Substitutions in a designed binder for glutamyl-tRNA amidotransferase, step by step

The target is a glutamyl-tRNA amidotransferase from the Parcubacteria group, possibly one domain of it.

Target sequence: MALYDTIRQDMTNALKQKDEFRLGVLRMLVAALQNQEIEKHAKLVKSGKEPEPLNDEEVMAVIDRETKKRKEVAMGYEQAGRPDASSQEFAEAKILQMYLPERMHGDELRFAVKALYESVPETDRLQFGKVMQKISENLRGKADMSEVSVVLRELMQAR

Starting binder sequence: SREPYEFVRRFERLRDRALRILERYRPRFRRRGLGRVWRIVKNDFRRFFERRLALLFELVESPGDHDRLIRRVFRRLEKNARLQLEEARERLR

Modelled complex:
């Protein structure tokens, strides 16, 4: 079952259940997905190709972007002393995050970062940027890159 | 001589009008101490328009008849602008 179809079904279910909060979040997500569909359609037409629906990876990218925006707004509310508004934005972000695969954390993340670090040629291991590029190529979508950065800095400093 | 760029100019006027309407909310955000929230909302909205304007420009310059797709892009922009303005209003609650 395609992720976009799951989201549409969940929106329909939220409407039937009169879950107005979830419905509002999913309506905004579907609107963002429809915008991305038109963008993909236009690029394919420009290239002389037939329209294609969004694949799951493209859908997840939209979800990531929408989640990040709500977290940034939530932090803005927190800094302004508005914890109720901040909590509302975080609650919306949590609904969106349910559609994303679970990310690597803790010891699993440390193990993966260490293994990738050790796979980098010795001549590049002193250059944080080059090591970080290699690691991000392998862990994009599987881990939070800010957490990866922290773990890598700790690893490189422990020498 | 009706130029394909008429659609680009129509989008530019739509963008400018929508951003002016959104700008009318800025003093209310600032009075409530929400200046950072305002910048996040405005930058997201501006980026949305800029991305779609670039797409429209490329479609207008592409060979073929893209009128139906161009009209769909216009409708999406108008709908999105309305949604963003409502979101801004709700954040002032």

Every structure here is a computed model, and every verdict on binding reflects how a structure prediction model scores the interface of each variant, not a laboratory measurement.

Q: In step 1 the reference is the starting binder, and the substitution is E87R. Glu87 sits in the binder's third helix, where it only grazes the target's Met28. What happens when its charge is reversed?

A: The predicted effect is positive, and E87R is carried into the reference. Arg87 forms salt bridges with the target's Glu89 and Glu92, although it also comes near the target's Arg70, which has the same charge. The likely reason is that a positive side chain suits this acidic patch better than a negative one.

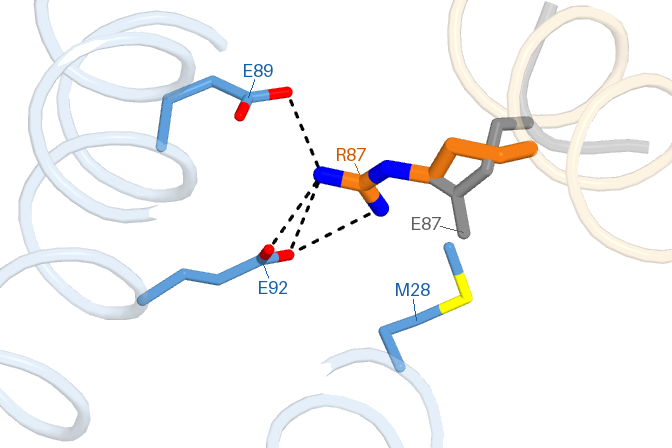
Close-up of E87R, with the old side chain gray, the new one orange, and the target's Met28, Glu89 and Glu92 blue. The close-ups each come from a single predicted structure, whose polar contacts are dashed; the description keeps to bonds found in a majority of the models.

Q: Step 2 makes two substitutions at once, G33P/R36M. Gly33, in the loop before the binder's second helix, lies lightly against the target's Ala80. Arg36, in that helix, rests on the target's Gly76 and Gln79 and hydrogen-bonds to Gln79. How does the pair fare?

A: The model predicts a loss, so the reference is unchanged. Pro33 gains contact with the target's Gln79 and Ala80, but Met36 makes only light contact with Glu72, Gly76 and Gln79, and the hydrogen bond to Gln79 is gone. Losing that polar contact may contribute, but with both residues changed together, neither can be singled out.

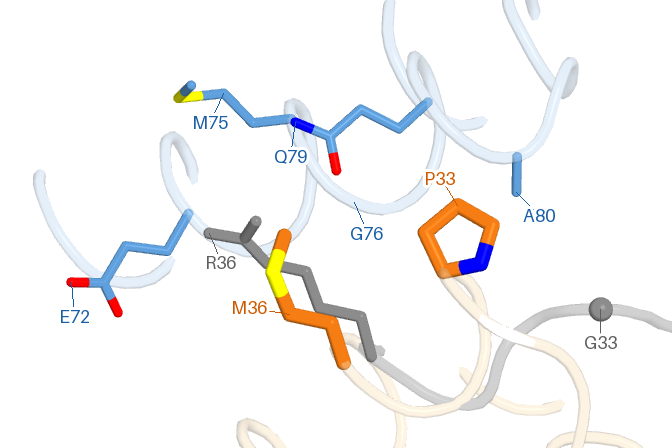
Close-up of G33P/R36M, with the target's Glu72, Met75, Gly76, Gln79 and Ala80.

Q: Step 3 tries L55A. Leu55 is in the middle of the binder's second helix and packs against the target's Glu39 and Ala42. Does trimming it to a small side chain help or hurt?

A: A predicted gain follows, and L55A joins E87R in the reference. Ala55 still touches the target's Glu39 but no longer Ala42. Nearby, the binder's Arg52 now packs on Glu39 and its Leu59 on the target's Val45, while the salt bridge from the binder's Glu58 to the target's Lys46 is lost. One plausible reading is that the smaller side chain lets its neighbors settle closer to the target.

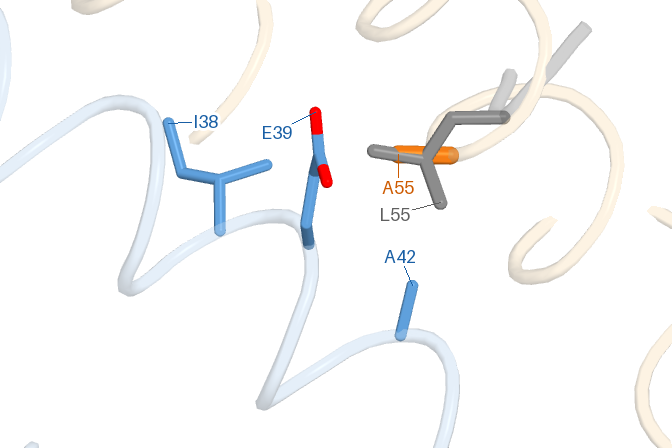
Close-up of L55A, with the target's Ile38, Glu39 and Ala42.

Q: In step 4 the substitution is L77Q. Leu77, in the binder's third helix, packs on the target's Ile38. Can a polar side chain take over?

A: The predicted effect is negative, and Leu77 stays. Gln77 hydrogen-bonds to the target's Asn35 but gives up the contact with Ile38. The binder's Asn80 also loses its hydrogen bond to the backbone of the target's Ala31. Probably the new polar contact does not repay the loss of a nonpolar side chain beside Ile38.

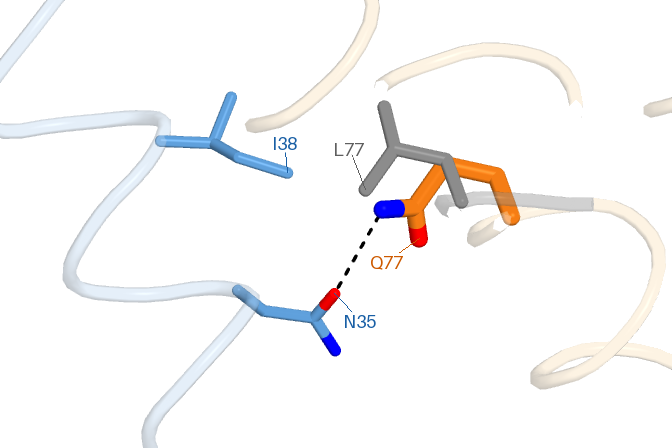
Close-up of L77Q, with the target's Asn35 and Ile38.

Q: Step 5 turns to L83Y. Leu83, also in the third helix, has only light contact with the target's Arg27, Met28 and Ala31. Would a larger aromatic ring make more of this spot?

A: The model answers with a loss, and the reference keeps Leu83. Tyr83 does pack on the target's Met28, yet contacts fall away elsewhere: the binder's Phe48 leaves the target's Asn35, and its Asn80 leaves Ala31. Perhaps the bulkier side chain is accommodated only at the expense of these neighbors.

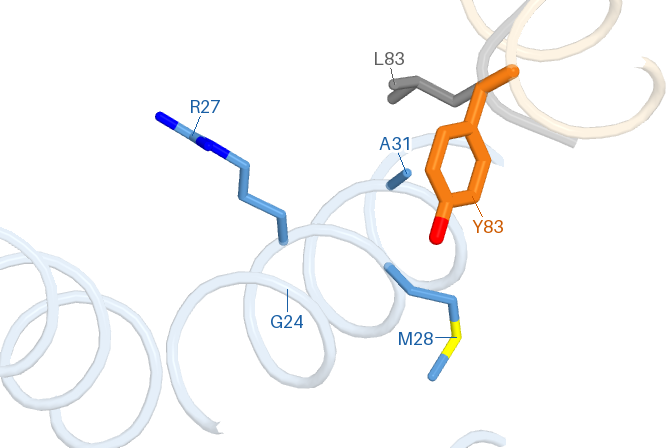
Close-up of L83Y, with the target's Gly24, Arg27, Met28 and Ala31.

Q: Step 6 is I40R. Ile40, in the second helix, packs on the target's Glu72 and Val73. With an acidic residue so near, is arginine a better choice?

A: It is not, by this prediction: the effect is negative and Ile40 remains. Arg40 does form a salt bridge with the target's Glu72 and still packs on Val73, but it also lies against the target's Lys69. Placing a positive side chain against another positive one is a likely drawback.

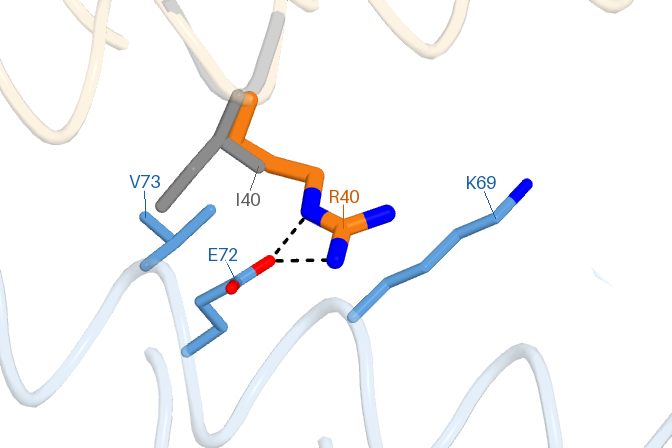
Close-up of I40R, with the target's Lys69, Glu72 and Val73.

Q: Step 7 returns to position 36 with R36K alone. In the reference, Arg36 packs on the target's Gly76 and hydrogen-bonds to Gln79. Does lysine serve as well?

A: The predicted effect is close to neutral, so the substitution is not carried forward. Lys36 keeps the hydrogen bond to the target's Gln79 but loses the packing on Gly76. Lysine shares arginine's positive charge and hydrogen-bonding ability, which may be why so little changes.

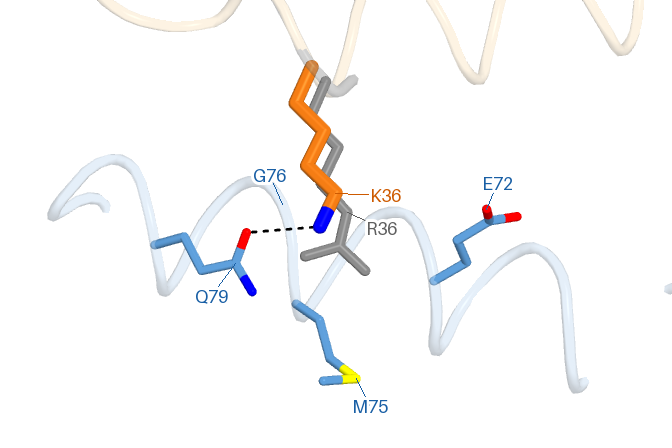
Close-up of R36K, with the target's Glu72, Met75, Gly76 and Gln79.

Q: In step 8 the substitution is R91E, near the end of the third helix. Arg91 forms a salt bridge with the target's Glu89, packs on Val73, and hydrogen-bonds to Tyr77 through its own backbone, though it sits close to the target's Arg70. What does a negative charge do here?

A: It brings a predicted loss, and Arg91 is retained. Glu91 keeps the backbone hydrogen bond to the target's Tyr77 and adds one from its side chain, but it now faces Glu89 with the same charge. Repulsion in place of a salt bridge is the probable reason.

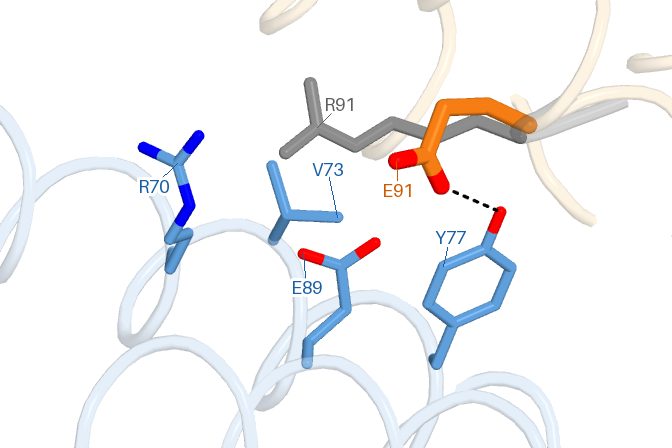
Close-up of R91E, with the target's Arg70, Val73, Tyr77 and Glu89.

Q: Step 9 tests R51L. Arg51, in the second helix, packs on the target's Glu39 and forms a salt bridge with it. What if that charge is removed?

A: Little moves in the prediction, and the reference stands as it was. Leu51 merely brushes the target's Glu39, and the binder's Arg52 and Ala55 lose their packing on the same residue. The contacts alone would suggest a penalty, so they do not explain this near-neutral result.

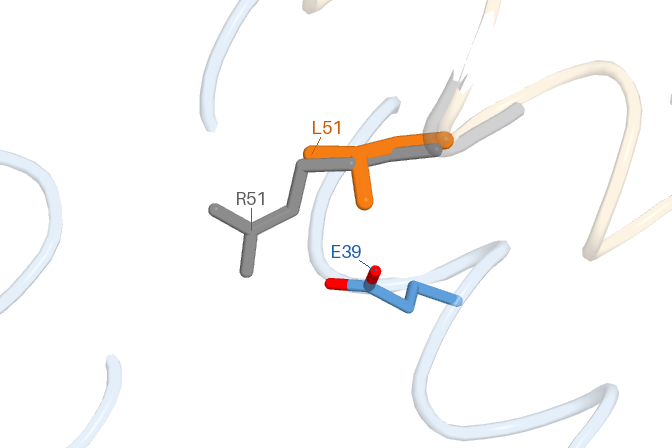
Close-up of R51L, with the target's Glu39.

Q: Step 10 revisits position 77 with L77V. Leu77 still packs on the target's Ile38. Is a shorter nonpolar side chain enough?

A: The outcome is predicted to be about even, so Leu77 is kept. Val77 loses its hold on the target's Ile38 and touches Asn35 only lightly. Since glutamine at this position gave a predicted loss, staying nonpolar may matter more here than exact size.

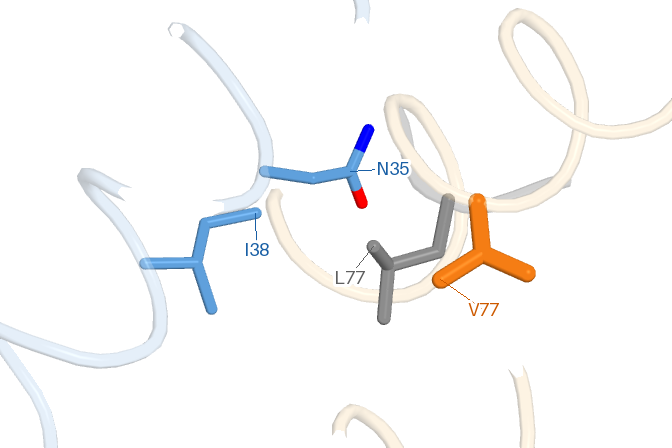
Close-up of L77V, with the target's Asn35 and Ile38.

Q: Step 11 goes back to position 91 with R91I. As before, Arg91 offers a salt bridge to the target's Glu89, packing on Val73 and a backbone hydrogen bond to Tyr77. Can an uncharged, nonpolar side chain stand in?

A: The predicted effect is negative, and the arginine stays in place. Ile91 retains only the backbone hydrogen bond to the target's Tyr77. Losing the positive charge opposite Glu89 is the likeliest cause, which also fits the loss predicted for glutamate.

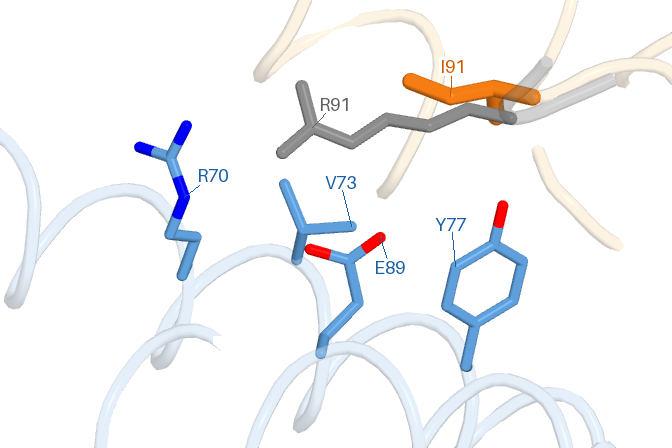
Close-up of R91I, with the target's Arg70, Val73, Tyr77 and Glu89.

Q: Step 12 is R76K. Arg76, in the third helix, packs on the target's Gln34 and Ile38. Does the identity of the positive residue matter?

A: Hardly, according to the model, which sees no clear change; the reference keeps Arg76. Lys76 still packs on the target's Ile38 but leaves Gln34. Both are long, positively charged side chains, which may account for the similar result.

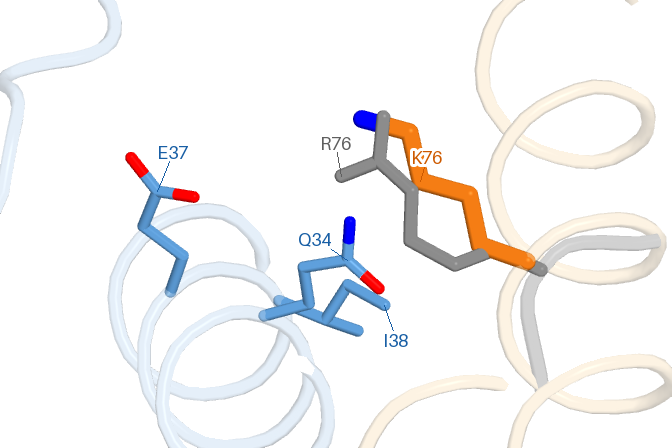
Close-up of R76K, with the target's Gln34, Glu37 and Ile38.

Q: Step 13 makes the substitution R93K at the binder's last residue, in a loop. Arg93 contacts the target only by a backbone hydrogen bond to Arg82. What follows?

A: The prediction is roughly level, and R93K is not adopted. Lys93 has no lasting contact with the target, while the binder's Arg32 picks up a backbone hydrogen bond to the same Arg82. That replacement contact may help offset the loss.

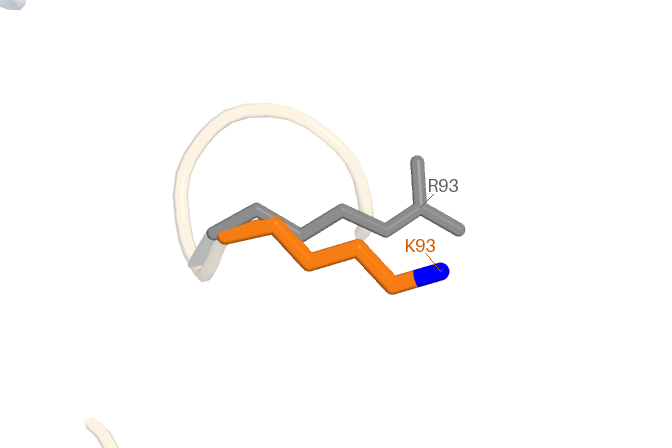
Close-up of R93K, where no target residue is close enough to be drawn.

Q: Step 14 combines P63Y/R89L. Pro63, at the end of the second helix, and Arg89, in the third, both lack a lasting contact with the target. What do the two substitutions do together?

A: They bring a predicted gain, and both enter the reference. Tyr63 hydrogen-bonds to the target's His41 and packs on His41 and Val45, whereas Leu89 still does not touch the target. The aromatic, polar-tipped tyrosine is a plausible source of the gain, but neither substitution was tried alone, so a share from R89L cannot be excluded.

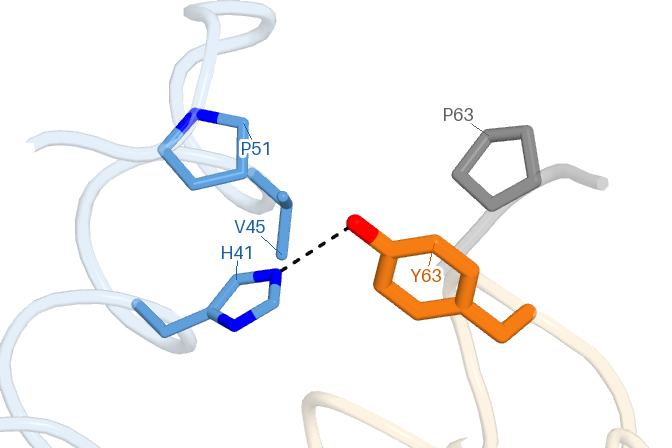
Close-up of P63Y/R89L, with the old binder laid onto the new pose and the target's His41, Val45 and Pro51.

Q: Step 15 tries R24E. Arg24 belongs to the first helix and has no lasting contact with the target. Does reversing its charge matter?

A: The predicted change is negligible, so Arg24 stays. Glu24 makes no lasting contact either, which fits a position away from the interface.

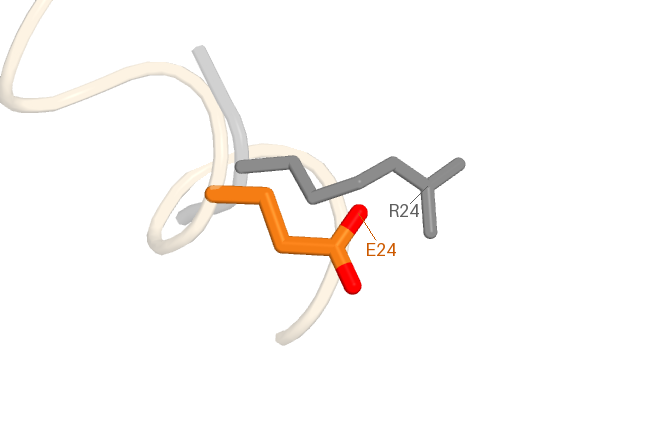
Close-up of R24E, where no target residue is close enough to be drawn.

The best design by these predictions is the reference from step 14, which carries E87R, L55A and P63Y/R89L. The predicted gain over the starting binder is large, and the modelled interface is confident.

Best binder sequence: SREPYEFVRRFERLRDRALRILERYRPRFRRRGLGRVWRIVKNDFRRFFERRLAALFELVESYGDHDRLIRRVFRRLEKNARLQLERALERLR

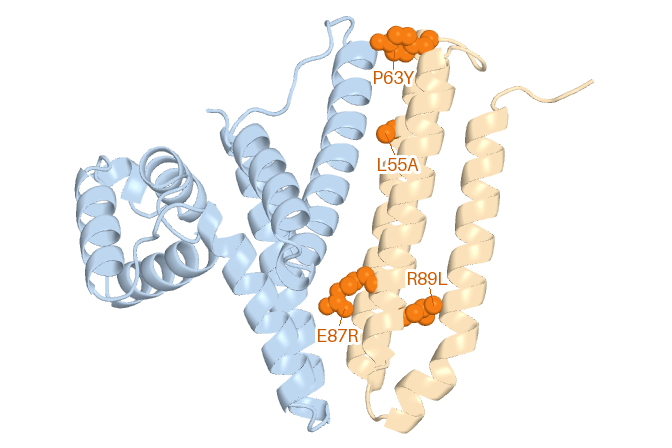
The whole complex, with the target pale blue, the binder pale orange, and the side chains that differ from the start shown as orange spheres.

Q: What does this target want from a binder?

A: The predictions favor positive side chains on the third helix facing the target's Glu89 and Glu92. Arginine at 87 is expected to beat glutamate, and arginine at 91 to beat both glutamate and isoleucine. On the second helix, position 40 favors a nonpolar residue beside Val73; arginine is disfavored there despite its salt bridge to Glu72. Position 36 accepts arginine or lysine, both able to hydrogen-bond to Gln79, while the loss seen with methionine is clouded by the accompanying G33P.

Around the target's Ile38 and Met28, position 77 favors a nonpolar side chain, with leucine and valine about equal and glutamine worse, and position 83 favors leucine over tyrosine. Position 55 favors small alanine over leucine. Tyrosine at 63 looks promising against His41 and Val45, though it was tested only alongside R89L. Lysine can replace arginine at 76 or 93 at little predicted cost, and position 51 tolerates leucine. Binder residues Leu34, Val37 and Asp44 also line the modelled interface, against Tyr77, Gly76 and Lys69, but were never varied, so their importance remains untested.

The things to avoid are a negative charge facing Glu89, a positive one pressed against Lys69, and the assumption that a new hydrogen bond or salt bridge always repays the nonpolar contact it replaces.